A helical minibinder against a class I SAM-dependent methyltransferase

The surface that this minibinder covers is made of loops, helices and a little strand, and it mixes exposed arginine and lysine side chains with nonpolar and aromatic patches. It belongs to a class I SAM-dependent methyltransferase from Actinomycetes.

The target sequence is: MAGPADRIAWAVETMRVDPSDRVLEVGCGHGVAVTLIAEQLDGGRIVGVDRSPKMVAAAARRNAAFVESGVATFHCAELADLDLTGEFDKVLGIHVPVFARGEPARELAALRTRLTRGGLLFLSYQPLEPGHVPSIADRLSAVLNDNGFGVRNVAIADLPSGTTLCVTAEIA

The starting binder, 78 residues long, is: MITLEELLEKLGDEVSKPLKKAFEKVVKKYGKDADLEDLIDEFNNKADIIAFNYDVDSDDLATAMELFAEKFKEFINN

Computed backbone of the complex, before any changes:
């Protein structure tokens, strides 16, 4: 019996989702994390964003009941061009490449305008080579610090599927 | 009736070699007897990890996931 990927479940557990949270997932893919988060919400909401129209469609199909109830919504957008109303208490990104190896200044600026005061950003990665975890963590910390975030925590777990990292950040 | 080799061939050049290898591993592990939704989830998980590590963009990943689901349905219905 397949369940949700252990790396995704672990990242969501790290978020400590509150039932009233307003949550954003950037790079939501086909919506597995959205499902896990939406199941914990009571009064809160989750928005999933992906640049791929195909991913957004798949995520909406996976989460059809949550879309129907209004708990989950999905948008097709580039992260740098995010045009969402409201602010979020928690933002999740799993395997979003621009933070690990790109030039994320525009993306981080967009996220800063969408986080509540005290809101948290969670960036999670499972590289194929576990020896790359420290360099990814260092890179994430550097780009976050350079772009108006402070790193609150760096969590690393050796999961059955591989070594997984989650960096927690807040507006500096 | 479609073989694994024919299935991999039908994925075409739009699906990168690392993603085709992930596809092949999932099909070999589970065969025709698996629940389709579980197999799609397993492939999608492996494909996501590989896509990040080989810098496959989100739309190309989505295309690979759609092709996997389509071609696997053909595989199990033989």
């Amino acid at each position: 019996m397949a369940g949700p990927a252990d790396r995704i479940a672990w990242a969501v557990e790290t978020m400590r989702v509150d039932p009233s949270d307003r949550v954003l997932e950037v790079g939501c893919g086909h919506g597995v994390a959205v499902t896990l988060i939406a199941e914990q919400l009571d009064g809160g909401r989750i928005v999933g964003v992906d640049r791929s129209p195909k991913m957004v469609a798949a995520a909406a199909r996976r989460n059809a009941a949550f879309v129907e109830s209004g708990v989950a919504t999905f948008h097709c957008a580039e992260l740098a061009d995010l045009d969402l109303t409201g602010e979020f208490d928690k933002v999740l990104g799993i395997h979003v490449p621009v933070f690990a190896r790109g030039e994320p200044a525009r993306e981080l600026a967009a996220l800063r305008t969408r986080l509540t005061r005290g809101g948290l950003l969670f960036l999670s990665y499972q590289p194929l080579e576990p020896g790359h975890v420290p360099s990814i963590a260092d890179r994430l910390s550097a780009v976050l610090n350079d772009n108006g975030f402070g790193v609150r925590n760096v969590a690393i777990a050796d999961l059955p599927s591989g070594t997984t990292l989650c960096v927690t950040a807040e507006i500096a | 009736m479609i073989t694994l080799e024919e299935l991999l061939e039908k994925l075409g050049d739009e699906v990168s070699k690392p993603l085709k290898k992930a596809f092949e591993k999932v099909v070999k592990k589970y065969g025709k007897d698996a629940d389709l939704e579980d197999l799609i989830d397993e492939f999608n998980n492996k494909a996501d990890i590989i896509a990040f590590n080989y810098d496959v963009d989100s739309d190309d990943l989505a295309t690979a996931m759609e092709l996997f689901a389509e071609k696997f349905k053909e595989f199990i219905n033989n």

In the starting design, the binder's third helix lies against target Arg7, His95, Arg101 and Leu128, and its fourth helix against target Ser52, Lys54 and Met55. All structures and binding outcomes here are computer predictions, and none has been measured. Each round makes one mutation in the running best, which at first is the starting design.

Round one makes Glu66→Asp in the binder's fourth helix, where the glutamate forms a salt bridge with target Lys54. The variant is predicted to bind the target less avidly than the running best. Aspartate keeps the bridge and rests against the lysine, but hydrogen bonds disappear from binder Asn45 to target Arg7 and from binder Ser58 to target Asp50. The shorter side chain may hold its partner only by shifting the binder. Glu66 stays.

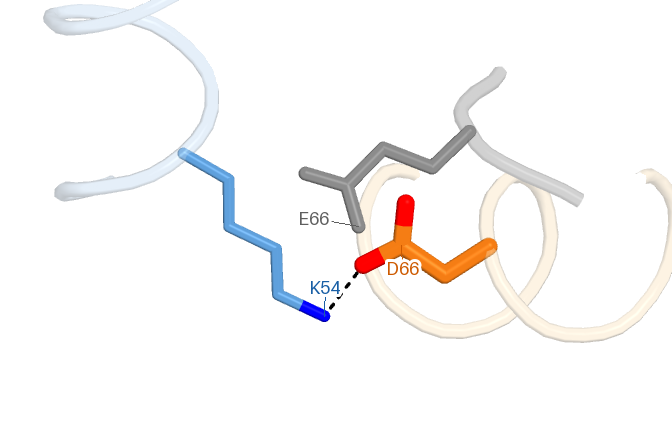
Glu66→Asp beside target Lys54, with the old side chain in gray, the new one in orange and the target in blue. The close-ups each come from a single predicted structure, whose polar contacts are dashed; the text counts only contacts that most of the models share.

Round two makes Asp59→Glu in the same helix, where the aspartate lies against target Ser52 and hydrogen-bonds to it. With this mutation, the complex is predicted to form about as readily as before. Glutamate makes the same contacts, which suggests that the site has room for a carboxylate at either length. With nothing gained, Asp59 is retained.

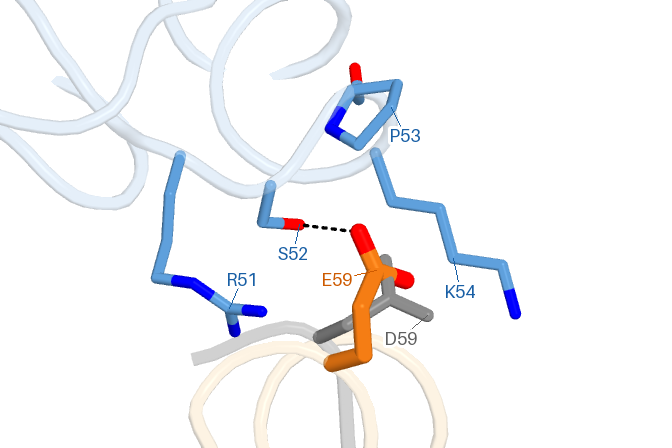
Asp59→Glu with target Arg51, Ser52, Pro53 and Lys54.

Round three makes Ile49→Leu in the third helix, where the isoleucine sits against target Arg7 and Leu128. When it is introduced, the modelled complex is weaker. Leucine stays on Arg7 but trades Leu128 for target His95 and Gln126. New hydrogen bonds link binder Asn44 to target His30 and binder Asn45 to the backbone of target Gly3, while the Asn45 bond to Arg7 and the Ser58 bond to Asp50 are lost. Moving the branch point of the side chain seems to reseat the helix less favorably, and Ile49 stays.

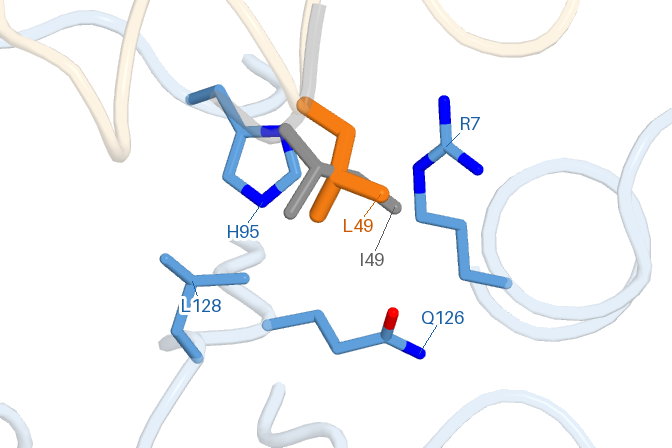
Ile49→Leu among target Arg7, His95, Gln126 and Leu128.

Round four makes Asp41→Glu in the third helix, where the aspartate only grazes target Arg62. This variant is predicted to bind more avidly than the running best. Glutamate forms a salt bridge with Arg62, its extra methylene apparently bringing the same negative charge within reach of the guanidinium group. Glu41 is carried forward.

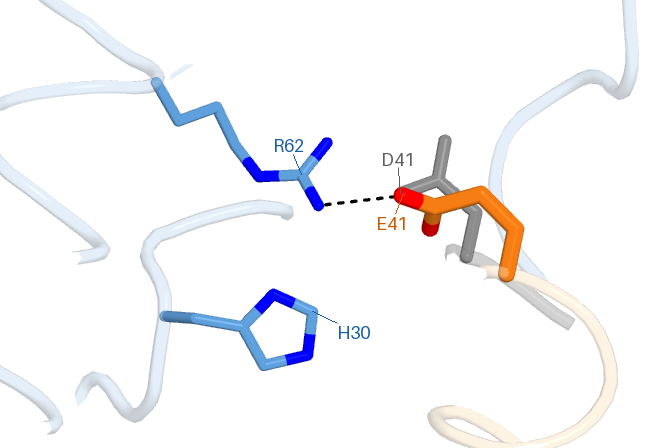
Asp41→Glu near target His30 and Arg62.

Round five makes Glu37→Gln, at a third-helix position with no lasting contact to the target. The resulting complex is expected to form much less readily. Glutamine makes no lasting contact either, so the contacts do not explain the drop. Removing a negative charge might weaken longer-range attraction to the target's basic residues, but that is conjecture. Glu37 is kept.

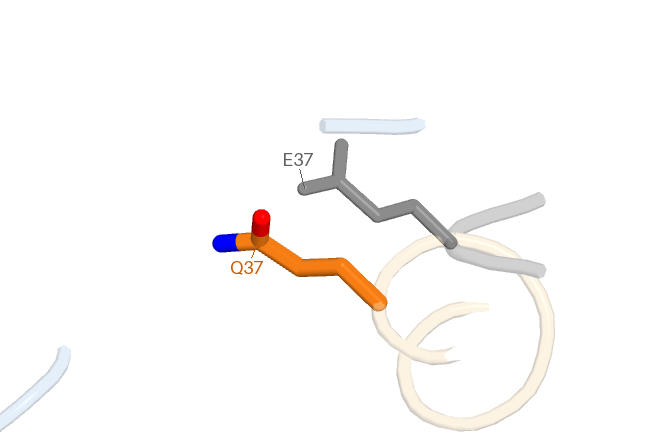
Glu37→Gln, with no target residue close enough to be drawn.

Round six makes Glu41→Arg, replacing the binder's salt-bridge partner for target Arg62. When arginine is introduced, the predicted complex is far weaker. The bridge is gone, the new side chain merely brushes target Ala2 and Gly3, and binder Asp38 loses a hydrogen bond to the Ala2 backbone. Repulsion between the arginines is a likely cause. Taken with the aspartate result, this suggests that position 41 needs both negative charge and reach, and Glu41 remains.

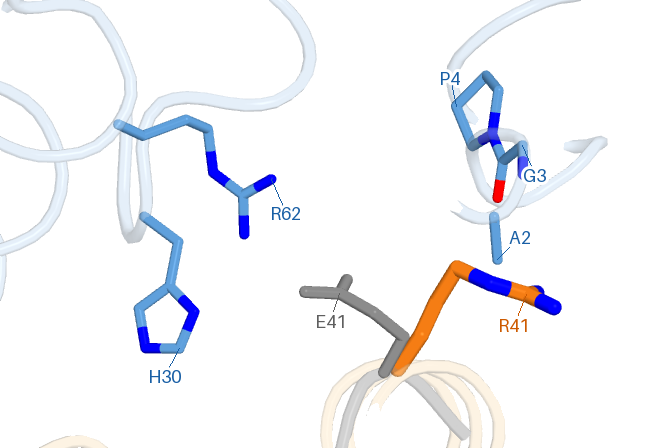
Glu41→Arg with target Ala2, Gly3, Pro4, His30 and Arg62.

Round seven makes Asn45→Trp in the third helix, where the asparagine touches target Ala5 and hydrogen-bonds to Arg7. The variant is expected to bind about as well as the running best. Tryptophan spreads over target Ala5, Arg7 and Ser161, with a backbone hydrogen bond to Arg7. However, binder Asp38 loses its bond to Ala2, and binder Asn53 loses its contact with target Pro127 and its bond to the Leu128 backbone. Gains and losses plausibly cancel, and Asn45 stays.

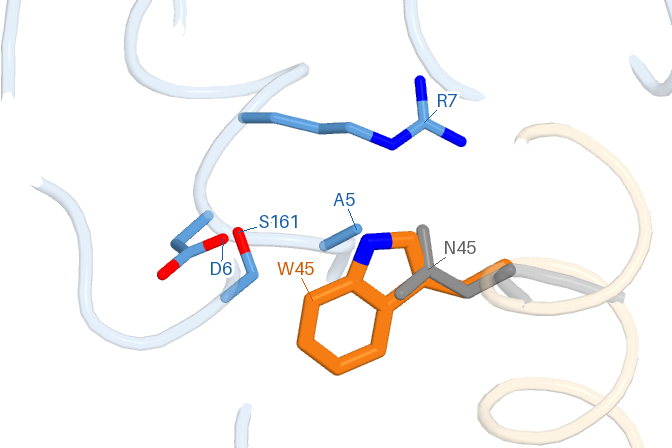
Asn45→Trp beside target Ala5, Asp6, Arg7 and Ser161.

Round eight makes Val27→Lys in the binder's second helix, where the valine has no persistent target contact. With this mutation, the complex is predicted to form more readily. Lysine also stays clear of the target, and binder Asn53 gives up its Pro127 contact and its bond to the Leu128 backbone, so the contacts offer no explanation for the gain. Lysine favors helices more than valine does and may suit the binder's own fold. Lys27 joins Glu41 in the running best.

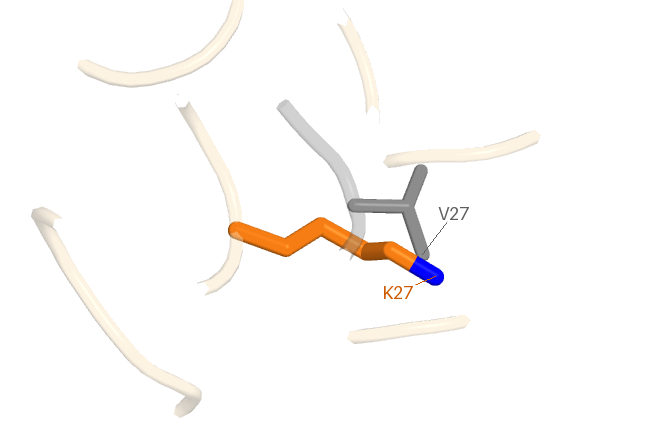
Val27→Lys, with no target residue near enough to appear.

Round nine makes Glu24→Asp, also in the second helix and also without a lasting target contact. When it is introduced, the computed complex is weaker. Aspartate does not engage the target, and the drop comes even though binder Asn53 regains its bond to the Leu128 backbone. The interface does not account for this, although aspartate's lower helix propensity could. Glu24 is retained.

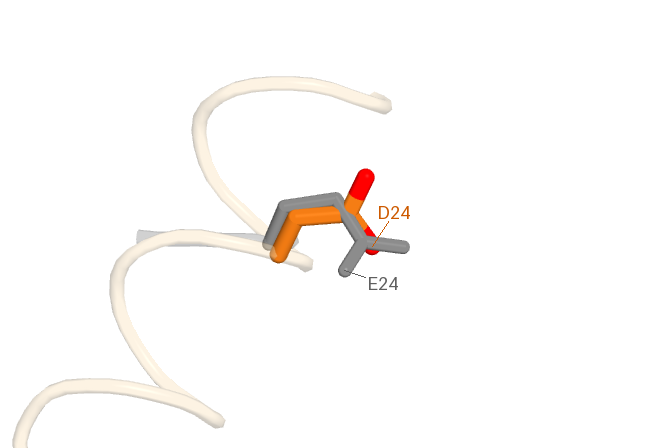
Glu24→Asp, with no target residue within drawing range.

Round ten makes Asn53→Val in the third helix, where the asparagine now rests only on target Leu128. The variant is expected to bind less avidly than the running best. Valine touches the same leucine, so the contacts leave the loss unexplained. A branched, nonpolar side chain may suit this partly polar setting, or the helix itself, less well than an amide. Asn53 stays.

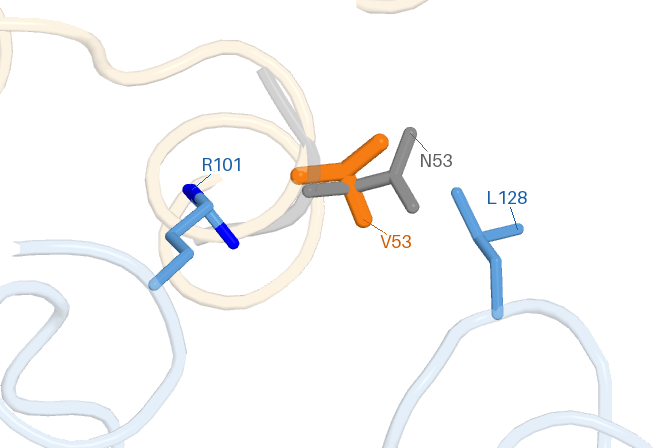
Asn53→Val with target Arg101 and Leu128.

Round eleven makes Asn53→Trp, again replacing the side chain that rests on Leu128. This complex is expected to form far less readily. Tryptophan lies against target Tyr125, Gln126, Pro127, Leu128 and Ile136 and hydrogen-bonds to the Gln126 backbone. Further along the helix, binder Glu37 gains a salt bridge with Arg62, and binder Ile40 and Glu41 meet target His30 and Ala2, respectively. But binder Asn45 lets go of Ala5 and Arg7, and binder Asp48 loses its hydrogen bond to His95. The bulky ring appears to lever the helix out of its preferred seat, at a cost the added contacts do not repay. Asn53 is kept.

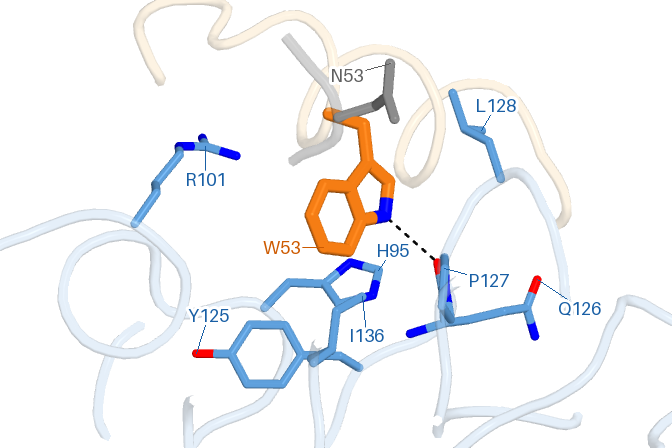
Asn53→Trp among target His95, Arg101, Tyr125, Gln126, Pro127, Leu128 and Ile136.

Round twelve makes Phe52→Leu in the third helix. The phenylalanine nestles among target His95, Pro97, Ala100, Arg101 and Tyr125, with a backbone hydrogen bond to Arg101. When leucine is introduced, the predicted complex is weaker. The hydrogen bond and the contacts with His95 and Tyr125 survive, but the packing against Pro97, Ala100 and Arg101 does not. Leucine is probably too small to fill a hollow that suits a flat aromatic ring, and Phe52 remains.

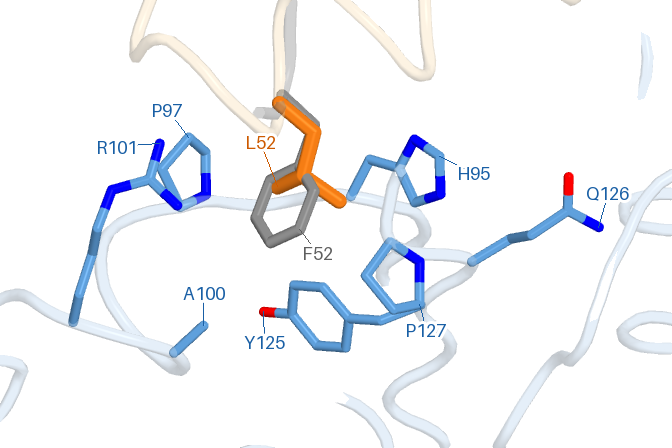
Phe52→Leu with target His95, Pro97, Ala100, Arg101 and Tyr125.

Round thirteen makes Asp57→Trp in the loop between the third and fourth helices, where the aspartate forms a salt bridge with target Arg51. The variant is predicted to bind much less avidly than the running best. Only a backbone hydrogen bond to Arg51 takes the place of the bridge, while binder Ser58 parts from Asp50 and binder Leu61 from Met55. Lost charge and added bulk may both contribute, unsettling the start of the fourth helix. Asp57 stays.

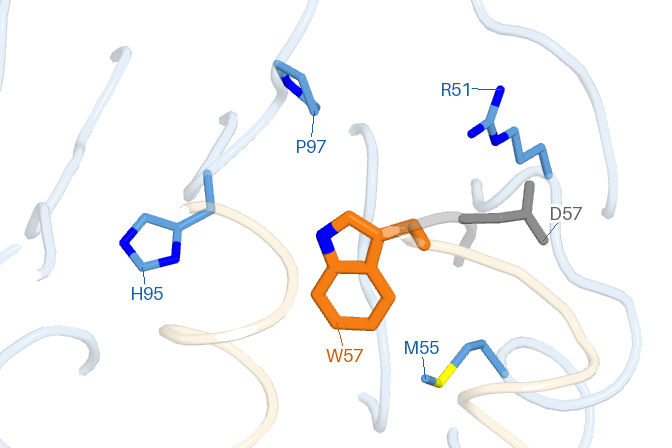
Asp57→Trp near target Arg51, Met55, His95 and Pro97.

Round fourteen makes Ala62→Lys in the fourth helix, where the alanine fits against target Lys54 and Met55. With this mutation, the complex is predicted to form far less readily. Lysine touches the same residues, so a change of partners is not the explanation. More likely, a long cationic side chain crowds a close fit and is repelled by Lys54. Ala62 is retained.

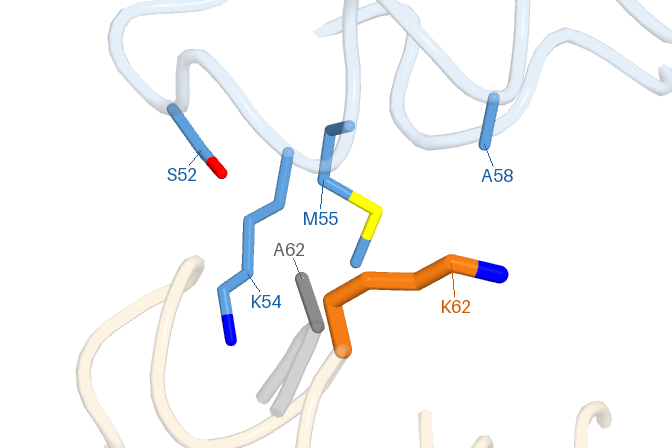
Ala62→Lys beside target Ser52, Lys54, Met55 and Ala58.

Round fifteen makes Asn53→Gln, at the position that rests on target Leu128. When it is introduced, the modelled complex is essentially no different. Glutamine keeps the Leu128 contact. Set beside valine and tryptophan, it suggests that a modest polar amide suits this position at either length. The running best keeps Asn53.

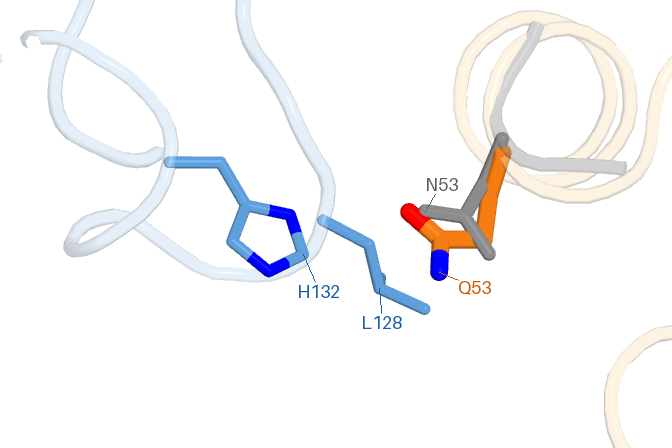
Asn53→Gln with target Leu128 and His132.

The best design overall carries Asp41→Glu and Val27→Lys. It is predicted to bind far better than the starting design, and its interface is modelled with confidence.

Its sequence is: MITLEELLEKLGDEVSKPLKKAFEKVKKKYGKDADLEDLIEEFNNKADIIAFNYDVDSDDLATAMELFAEKFKEFINN

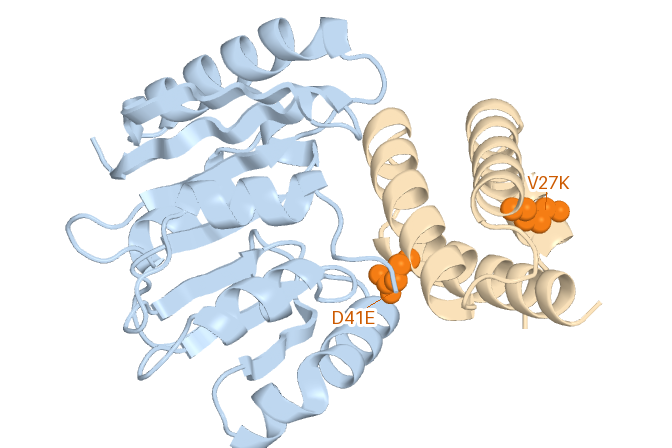
The final complex, with the target in pale blue, the binder in pale orange and the side chains changed from the start as orange spheres.

Against this target, the predictions favor acidic side chains placed to meet its basic ones. Binder Glu41 reaches target Arg62, Asp57 pairs with Arg51, and Glu66 pairs with Lys54, with glutamate preferred to aspartate at both 41 and 66. Binder Asp48 and Asp55 bridge to target Arg7 and Arg101 in the model, though neither is varied here. Between these charges, the predictions favor a close fit: an aromatic ring at binder position 52 for the hollow by target His95, Pro97 and Tyr125, isoleucine at 49 against Arg7 and Leu128, a small residue at 62 against Lys54 and Met55, and an amide at 53. Position 59 accepts either acid, and 45 tolerates tryptophan without benefit.

The predictions disfavor positive charge at 41 or 62, a bulky ring at 53 or 57, and valine at 53, and they do not reward extra contacts as such. Away from direct contact, they favor lysine at 27 and glutamate at 24 and 37, for reasons the interface does not reveal.